Interviewer: The target is a bacterial nuclear transport factor 2 family protein: MSMNRAQALTALLGLPLLAQASAAEDATLALLRTQADRWDQAIVAKDRAAIEANMGADFRQIDGAGNLEDKASFVAGLLDPQLQIEPYTVEDFEIRLYGEVALLSGRTRMRGRYAGKAFESHYRYIDVYVRRNGIWQIVSVQISKIAP

The starting antibody Fv, with each chain numbered sequentially, is: VH: QVQLQESGPGLVKPSETLSLTCTVSGGSIDDDDYSWGWIRQPPGKGLEWIGSIYSGGYTYYNPSLKSRVTISVDTSKNQFSLKMNSMTAADTAVYYCAREEFEADGFMSNPGPYVADYWGQGTLVTVSS VL: QSALTQPPSVSGAPGQRVAISCTGSSASRYLIRGVHWYQQLPRTAPKLLIYGNDKRASGVPDRFSGSQSGTSASLVITGLQPEDEADYFCQSYSKVHRRLVFGTGTKVTVL

Folding the sequences together gives this model.
């Protein structure tokens, strides 16, 4: 460990308790934003390993039609060779942190094709992440369709 | 009102190929709200989905039968067909064609065929040496 | 292939209530997408009875109802009639295998 790392740790430990809690929270928010962005990229790329690594074994989704899906069904849908999703961005992205639980929400206008038929879906979502054994995993998704 | 009618041979020899046709009337086989399926029922037993075909020629097959099955469509005749290779005595069954609701919204719902709302009367196919 | 499990038979007297269960495995993916029910009278094709768990197909009497909870679905026939004697099949859609999956079937006997 270099003297610069020891000095940085000493300076951080010298902060008031409230300021240290705020810095830890900011680091968690940055981590979750990066993790969510990578998951979106893995979904477009149909990278099964990266998709599944982000997900808890107890994952479930409530989709825009009100259907319940477990992890296997959700992943199978994303990997359907007849589904092609265009790269997408998230608007109105927000994270609310409640200890070991994080609520990630946003709005997406997703475009793609299924079985040769073009689609566009405008929806608002909430993704529930929990931290277990030192890692954050998504355990719940709910999607609400935004009318045109 | 949509009606479906199976046609084809009632007797097939072992190892030969079954060829069945379903004629659709009262609706268009090109309607992209629907897929068109084949389901079979061995005598005294349950129902087994064989496969379906959707607009644009997209097919869905039961994995246990996929290696032997081809489903095709002839839009000019408003018909779809089943071809099943390498028939055995275990393939003796009543074969039904059916119209299936199809969901094409690729992300917001569960895409693919999901329920058979109209069925043909069925045709018995016996595989006998 | 994975089947949805149904009791082989149920029976009831005219006017009584019978219920038919339809259960996926503990890891079942089938019931998260809605369950459909078909009636098959002797020597006839199946006919759609209930779709999307609880919606009656056109012309189906309101004594037929469906429901779903967890990994199990149920078809209930109230006011059982002699003409209800038939085989009943549940069916769901497997997104994992992109296929329709039928239940094992239940024979309803009217005593």
């Amino acid at each position: 460990m270099s003297m610069n790392r020891a000095q940085a740790l000493t300076a951080l430990l010298g902060l008031p308790l409230l300021a240290q809690a705020s810095a830890a929270e900011d680091a968690t928010l940055a981590l979750l934003r990066t993790q969510a962005d990578r998951w979106d990229q893995a979904i477009v790329a149909k990278d099964r390993a990266a998709i599944e690594a982000n997900m808890g074994a107890d994952f479930r989704q409530i989709d825009g039609a009100g259907n319940l899906e477990d992890k296997a069904s959700f992943v199978a849908g994303l990997l359907d060779p007849q589904l092609q999703i265009e790269p997408y961005t998230v608007e109105d992205f927000e994270i609310r942190l409640y200890g070991e639980v994080a609520l990630l929400s946003g709005r997406t206008r997703m475009r793609g094709r299924y079985a040769g038929k073009a689609f566009e879906s405008h929806y608002r979502y909430i993704d529930v992440y929990v931290r277990r054994n030192g890692i954050w995993q998504i355990v719940s998704v709910q999607i609400s369709k935004i009318a045109p | 009102q949509v009606q479906l009618q199976e046609s084809g041979p009632g007797l097939v020899k072992p190892s030969e190929t079954l060829s069945l046709t379903c004629t659709v009337s009262g609706g268009s086989i090109d309607d992209d709200d629907y897929s068109w399926g084949w389901i079979r029922q061995p005598p005294g037993k349950g129902l087994e989905w064989i496969g379906s075909i959707y607009s644009g020629g997209y097919t869905y097959y039961n994995p246990s039968l996929k290696s032997r099955v081809t489903i095709s469509v002839d839009t000019s005749k408003n018909q779809f067909s089943l071809k099943m290779n390498s028939m055995t005595a275990a393939d003796t069954a009543v074969y039904y064609c059916a119209r299936e609701e199809f969901e094409a919204d690729g992300f917001m719902s569960n895409p693919g065929p999901y329920v058979a709302d109209y069925w043909g009367q069925g045709t018995l196919v016996t595989v006998s040496s | 292939q994975s089947a949805l499990t149904q009791p082989p038979s149920v029976s009831g007297a005219p006017g009584q209530r019978v219920a038919i269960s339809c259960t996926g495995s503990s890891a079942s993916r089938y019931l998260i997408r809605g369950v459909h029910w078909y009636q098959q009278l002797p020597r006839t094709a199946p006919k759609l009875l209930i779709y999307g768990n609880d919606k009656r197909a056109s012309g189906v009497p309101d004594r037929f109802s469906g429901s779903q909870s967890g990994t199990s679905a149920s078809l209930v026939i109230t006011g059982l009639q002699p003409e209800d004697e038939a085989d009943y099949f549940c069916q769901s859609y497997s997104k994992v295998h992109r296929r329709l999956v039928f239940g094992t079937g239940t024979k309803v006997t009217v005593l």

All structures and outcomes here come from computation, not from experiment.

The first round is heavy-chain Y54S/Y58G/F102L with light-chain R98W. What do the old residues touch?

Designer: Heavy-chain Y54, Y58 and F102 rest against the target's A115, Q82 and Y114 respectively, and light-chain R98 forms a salt bridge with its D80. The variant is expected to be a much weaker binder, with no reliable placement on the target. Losing so much aromatic surface may be responsible, but no single change can be blamed.

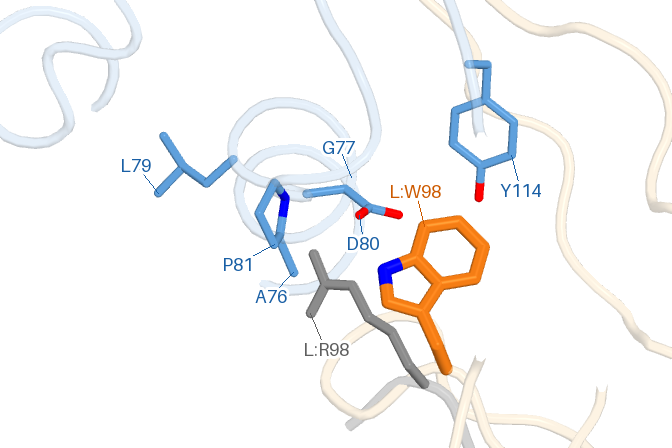
Light-chain R98W near target A76, D80 and P81, with the old side chain gray, the new one orange and target residues blue. Each close-up shows one of several predicted models, with close polar atoms joined by dashes; some don't hold up in repeat predictions, and the text doesn't count them.

Interviewer: What about heavy-chain Y58G with light-chain R29K/I32Y/R98K?

Designer: Heavy-chain Y58 also hydrogen-bonds to the target's G116 backbone. Light-chain R29 touches target D70, I32 touches E69, and R98 holds both D80 and the A76 backbone. This probably comes out behind in the prediction. Light-chain Y32 meets target N67 and K98 keeps the salt bridge, but K29 loses its contact and both backbone hydrogen bonds go, which may outweigh the gains.

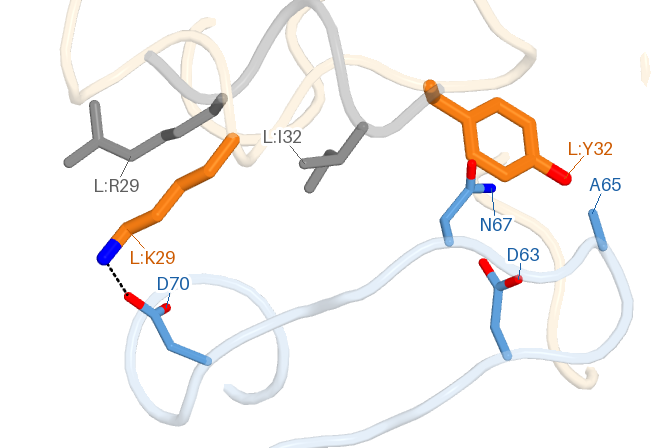
Light-chain I32Y/R29K near target A65, N67 and D70, with the old binder laid onto the new pose.

Interviewer: Next comes heavy-chain F107I/G112Q with light-chain R33L/K95L.

Designer: In CDR-H3, F107 nestles against the target's M110, F119, Y123 and I143, while G112 grazes its Y114. Light-chain R33 and K95 both pair with target E69. Predicted affinity is far lower, and the model cannot settle on a pose. Removing a hydrophobic anchor along with the salt bridges could explain it.

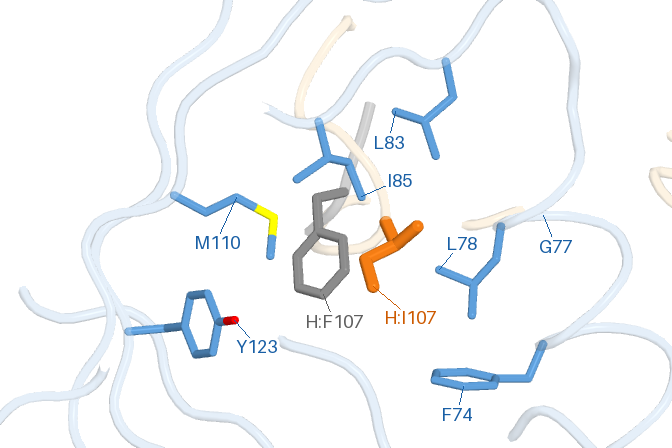
Heavy-chain F107I near target L83, M110 and Y123.

Interviewer: And light-chain R29V alone?

Designer: That arginine, in CDR-L1, lies against target D70. The variant is predicted to bind much worse, again without a dependable pose. A long, positive side chain may suit this acidic spot better than a short hydrophobic one, though so modest a contact hardly explains the size of the drop.

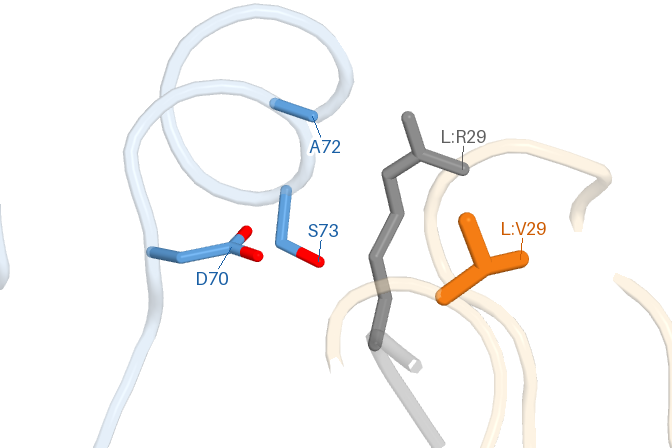
Light-chain R29V near target D70, A72 and S73.

Interviewer: How does heavy-chain F107P/N110P/V115Y with light-chain K95V fare?

Designer: Heavy-chain F107 occupies the hydrophobic patch, N110 skims target D63, N67 and E69, and V115 has no lasting contact. Light-chain K95 pairs with target E69. The combination comes out behind in the prediction, and its pose is uncertain. The ring and the charge are gone again, and the prolines may also distort CDR-H3.

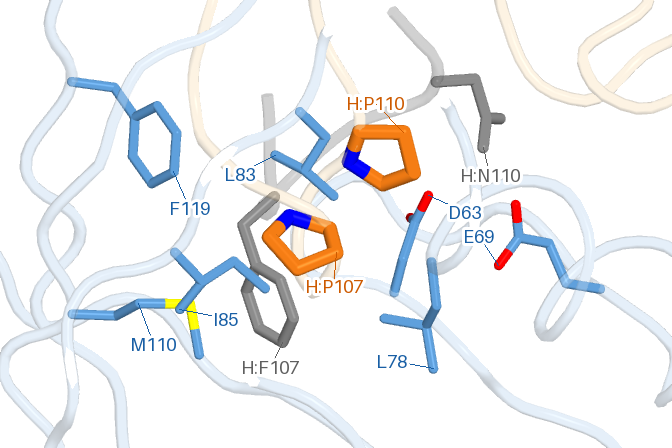
Heavy-chain F107P/N110P near target E69, L83, M110 and F119.

Interviewer: What happens with heavy-chain S109G?

Designer: This CDR-H3 serine only brushes the target's D63 and A65. With glycine, predicted affinity is higher, and the variant becomes the parent. The glycine holds no steady contact itself, but heavy-chain D33 gains a salt bridge to target K117, heavy-chain F102 reaches A115, and light-chain Y30 meets L68. Glycine's backbone freedom may let the loop settle more comfortably.

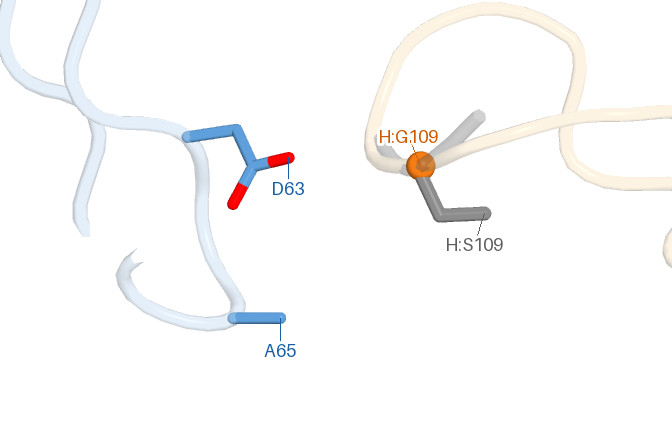
Heavy-chain S109G near target D63 and A65.

Interviewer: Then light-chain G34Y?

Designer: The CDR-L1 glycine is just within reach of target N67. The tyrosine version is expected to be a stronger binder and is carried forward. Its side chain lies against N67 and hydrogen-bonds to it, plausibly filling space that glycine leaves empty. The pose shifts too: heavy-chain Y54 gains target Q82 and Y60 bonds to D80, while heavy-chain D32 loses its salt bridge to K117 and Y58 leaves A115 and G116.

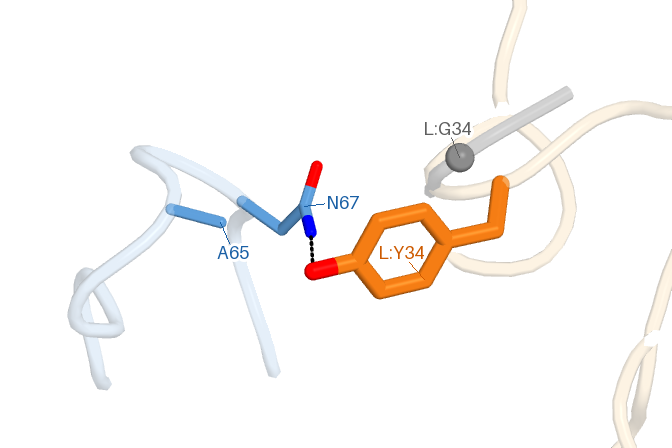
Light-chain G34Y near target A65 and N67.

Interviewer: What of heavy-chain I29V/F102Y with light-chain R33N/R98Y?

Designer: Heavy-chain I29 has no regular target contact, and F102 touches target Y114 and A115. Light-chain R33 now rests against target N67, while R98 still holds A76 and D80. This set comes out ahead in the prediction and becomes the parent.

Light-chain N33 stays against target N67 and hydrogen-bonds to E69 and the L68 backbone. Light-chain Y98 gives up the salt bridge but lies along target A76 and D80, with backbone hydrogen bonding. Heavy-chain Y102 keeps target Y114, and V29 remains out of contact. A closer polar fit may be the reason, but the credit belongs to the group.

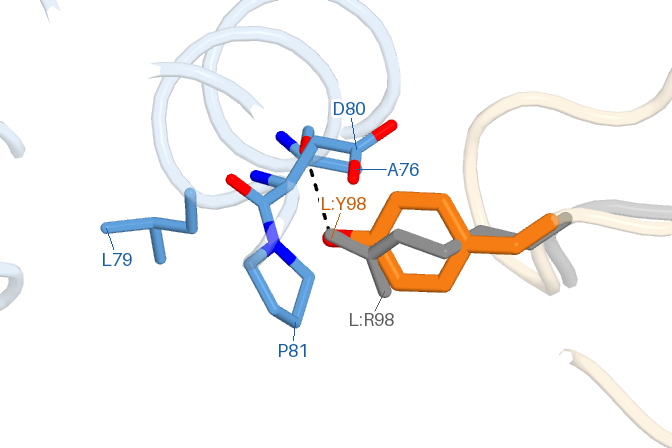
Light-chain R98Y near target A76, L79, D80 and P81.

Interviewer: Suppose light-chain K95H is made on that parent.

Designer: The CDR-L3 lysine forms a salt bridge with target E69. With histidine, the design is predicted to bind far worse. H95 hydrogen-bonds to target E69 and the S73 backbone, but the salt bridge disappears, light-chain V96 loses target A72, and light-chain Y98 no longer lies against A76. Histidine is shorter and mostly neutral, so it likely cannot match lysine's reach and charge.

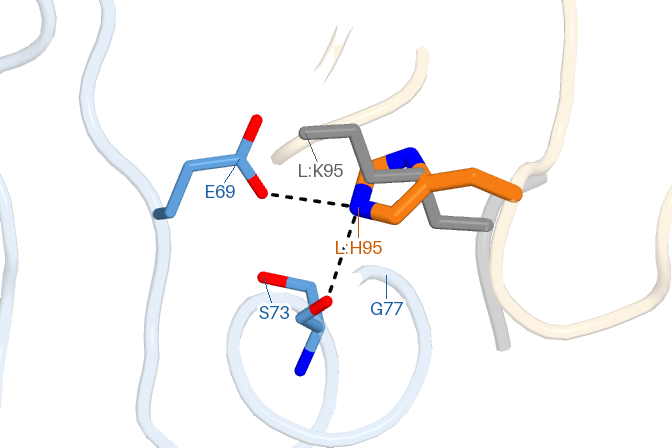
Light-chain K95H near target E69, S73 and G77.

Interviewer: And heavy-chain D32A?

Designer: This CDR-H1 aspartate touches target K117, no longer through a salt bridge. Predicted affinity is essentially unchanged, so the parent stays. Alanine only grazes K117, which suggests the contact contributes little.

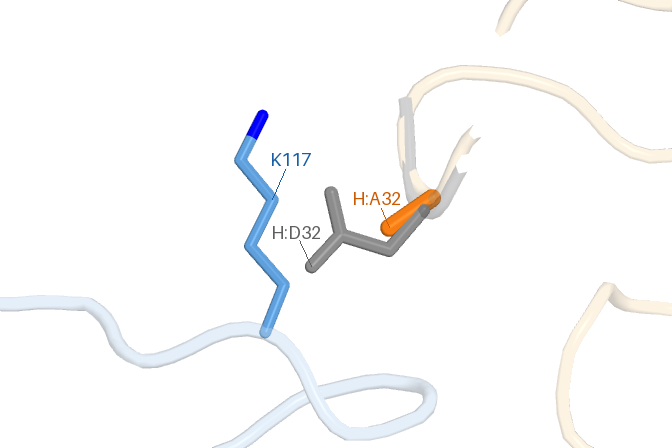
Heavy-chain D32A beside target K117.

Interviewer: What does heavy-chain Y54W/Y60A/G109A/Y114F do?

Designer: Heavy-chain Y54 touches target Q82 and A115, Y60 hydrogen-bonds to D80 and Q82, and G109 skims L83 and Y114. The heavy chain's own Y114 hydrogen-bonds to the target's Y114. The result is expected to be a weaker binder. Heavy-chain W54 keeps the same partners and A109 meets target F119, but A60 and F114 cannot make the tyrosines' hydrogen bonds. That loss may be the cost, though giving up the glycine could also matter.

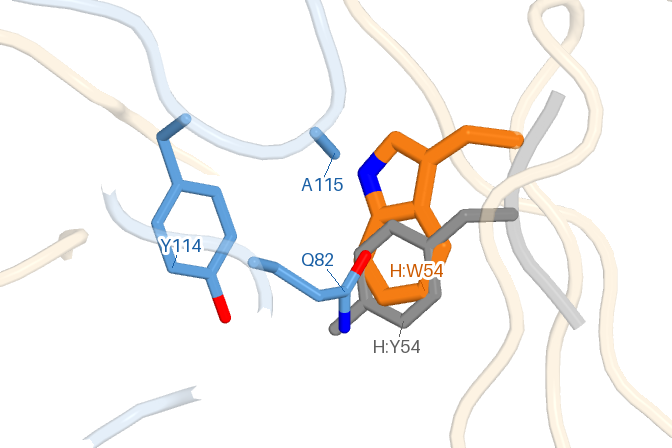
Heavy-chain Y54W near target Q82, Y114 and A115.

Interviewer: How about heavy-chain N110T?

Designer: In the parent, this asparagine makes only glancing contact with target G77. The change comes out far behind in the prediction. Threonine has no persistent target contact, and so small a loss does not explain the result. Perhaps asparagine supports a CDR-H3 shape that a beta-branched residue disturbs.

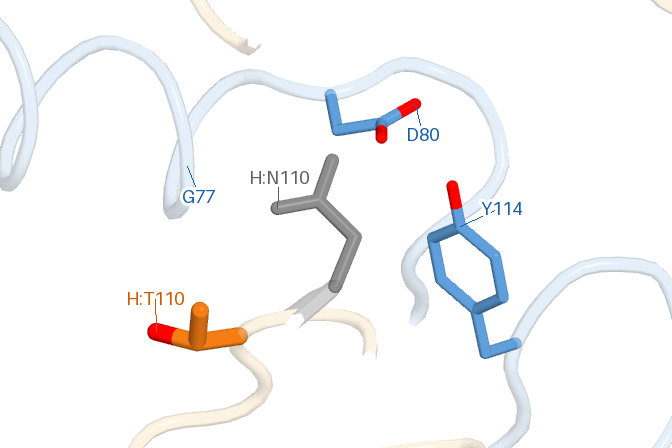
Heavy-chain N110T near target G77, D80 and Y114.

Interviewer: What follows from heavy-chain D33R?

Designer: The aspartate forms a salt bridge with target K117. Despite the charge reversal, the variant is predicted to bind about as well as the parent, which is retained. Arginine makes only faint contact with K117, so the bridge seems dispensable, perhaps because water competes for it.

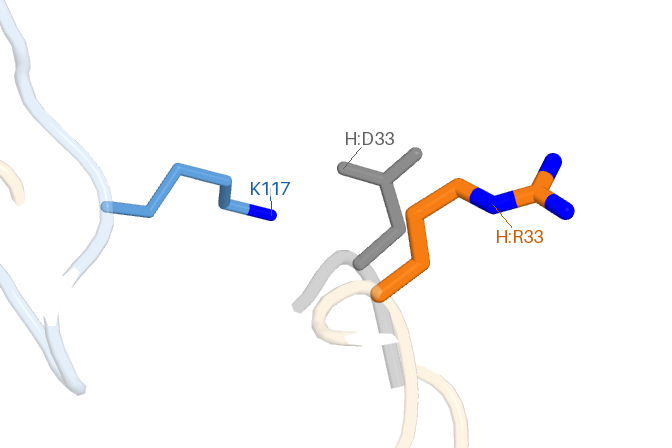
Heavy-chain D33R beside target K117.

Interviewer: And heavy-chain D33S/F107W/N110M with light-chain K95R?

Designer: Heavy-chain D33 pairs with target K117, F107 sits against M110, Y123 and I143, and N110 brushes G77. Light-chain K95 pairs with target E69. Predicted affinity is much lower. Light-chain R95 keeps the salt bridge, while heavy-chain S33 nearly loses K117. Heavy-chain W107 moves to target Q61, E69, F74 and G77, and heavy-chain M110 meets G77, L78 and L83. Tryptophan may be too bulky for the original patch, but replacing N110 could hurt as well.

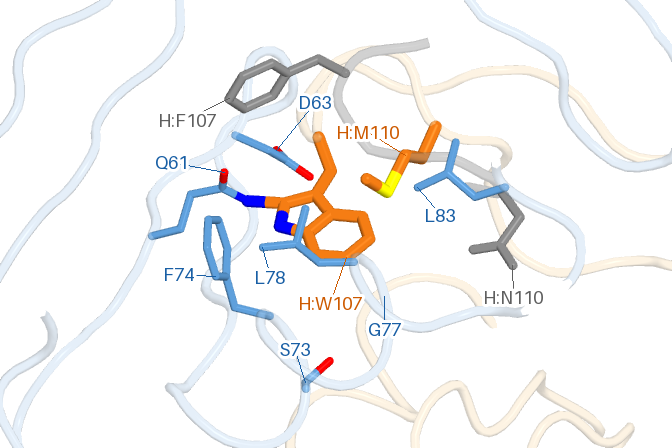
Heavy-chain F107W/N110M near target Q61, F74, G77 and L78, with the old binder laid onto the new pose.

Interviewer: Which design is best overall?

Designer: The parent from round eight, carrying heavy-chain I29V/F102Y/S109G and light-chain R33N/G34Y/R98Y. It is expected to be a much stronger binder than the start, and its interface is modelled with confidence.

Its sequence is: VH: QVQLQESGPGLVKPSETLSLTCTVSGGSVDDDDYSWGWIRQPPGKGLEWIGSIYSGGYTYYNPSLKSRVTISVDTSKNQFSLKMNSMTAADTAVYYCAREEYEADGFMGNPGPYVADYWGQGTLVTVSS VL: QSALTQPPSVSGAPGQRVAISCTGSSASRYLINYVHWYQQLPRTAPKLLIYGNDKRASGVPDRFSGSQSGTSASLVITGLQPEDEADYFCQSYSKVHYRLVFGTGTKVTVL

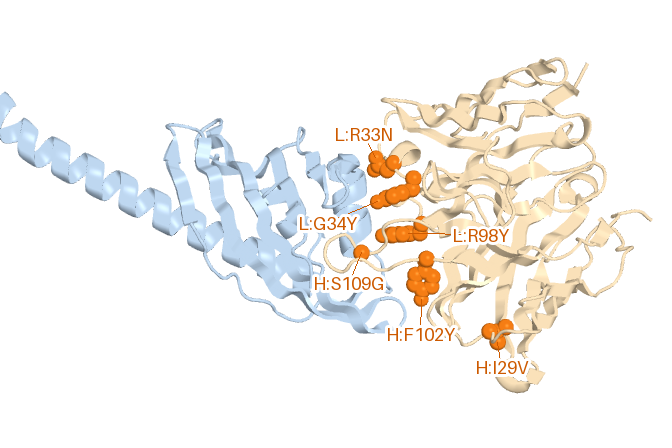
The final complex, with the target pale blue, the binder pale orange and side chains that differ from the start as orange spheres.

Interviewer: What does this target want from a binder?

Designer: In the light chain, the predictions favor lysine at 95 for target E69 and tyrosine at 34 for N67. Asparagine at 33 and tyrosine at 98 also fit, offering hydrogen bonds around target E69 and D80, although their support comes from a combined change.

In the heavy chain, they favor a flexible glycine at 109 beside asparagine at 110. They also favor keeping F107 against target M110, Y123 and I143, and tyrosines around target Q82 and Y114, though these were only changed in groups. Heavy-chain 32 and 33, facing target K117, each appear tolerant.

The predictions argue against light-chain K95H and R29V, heavy-chain N110T, and stripping several aromatic or hydrogen-bonding side chains at once.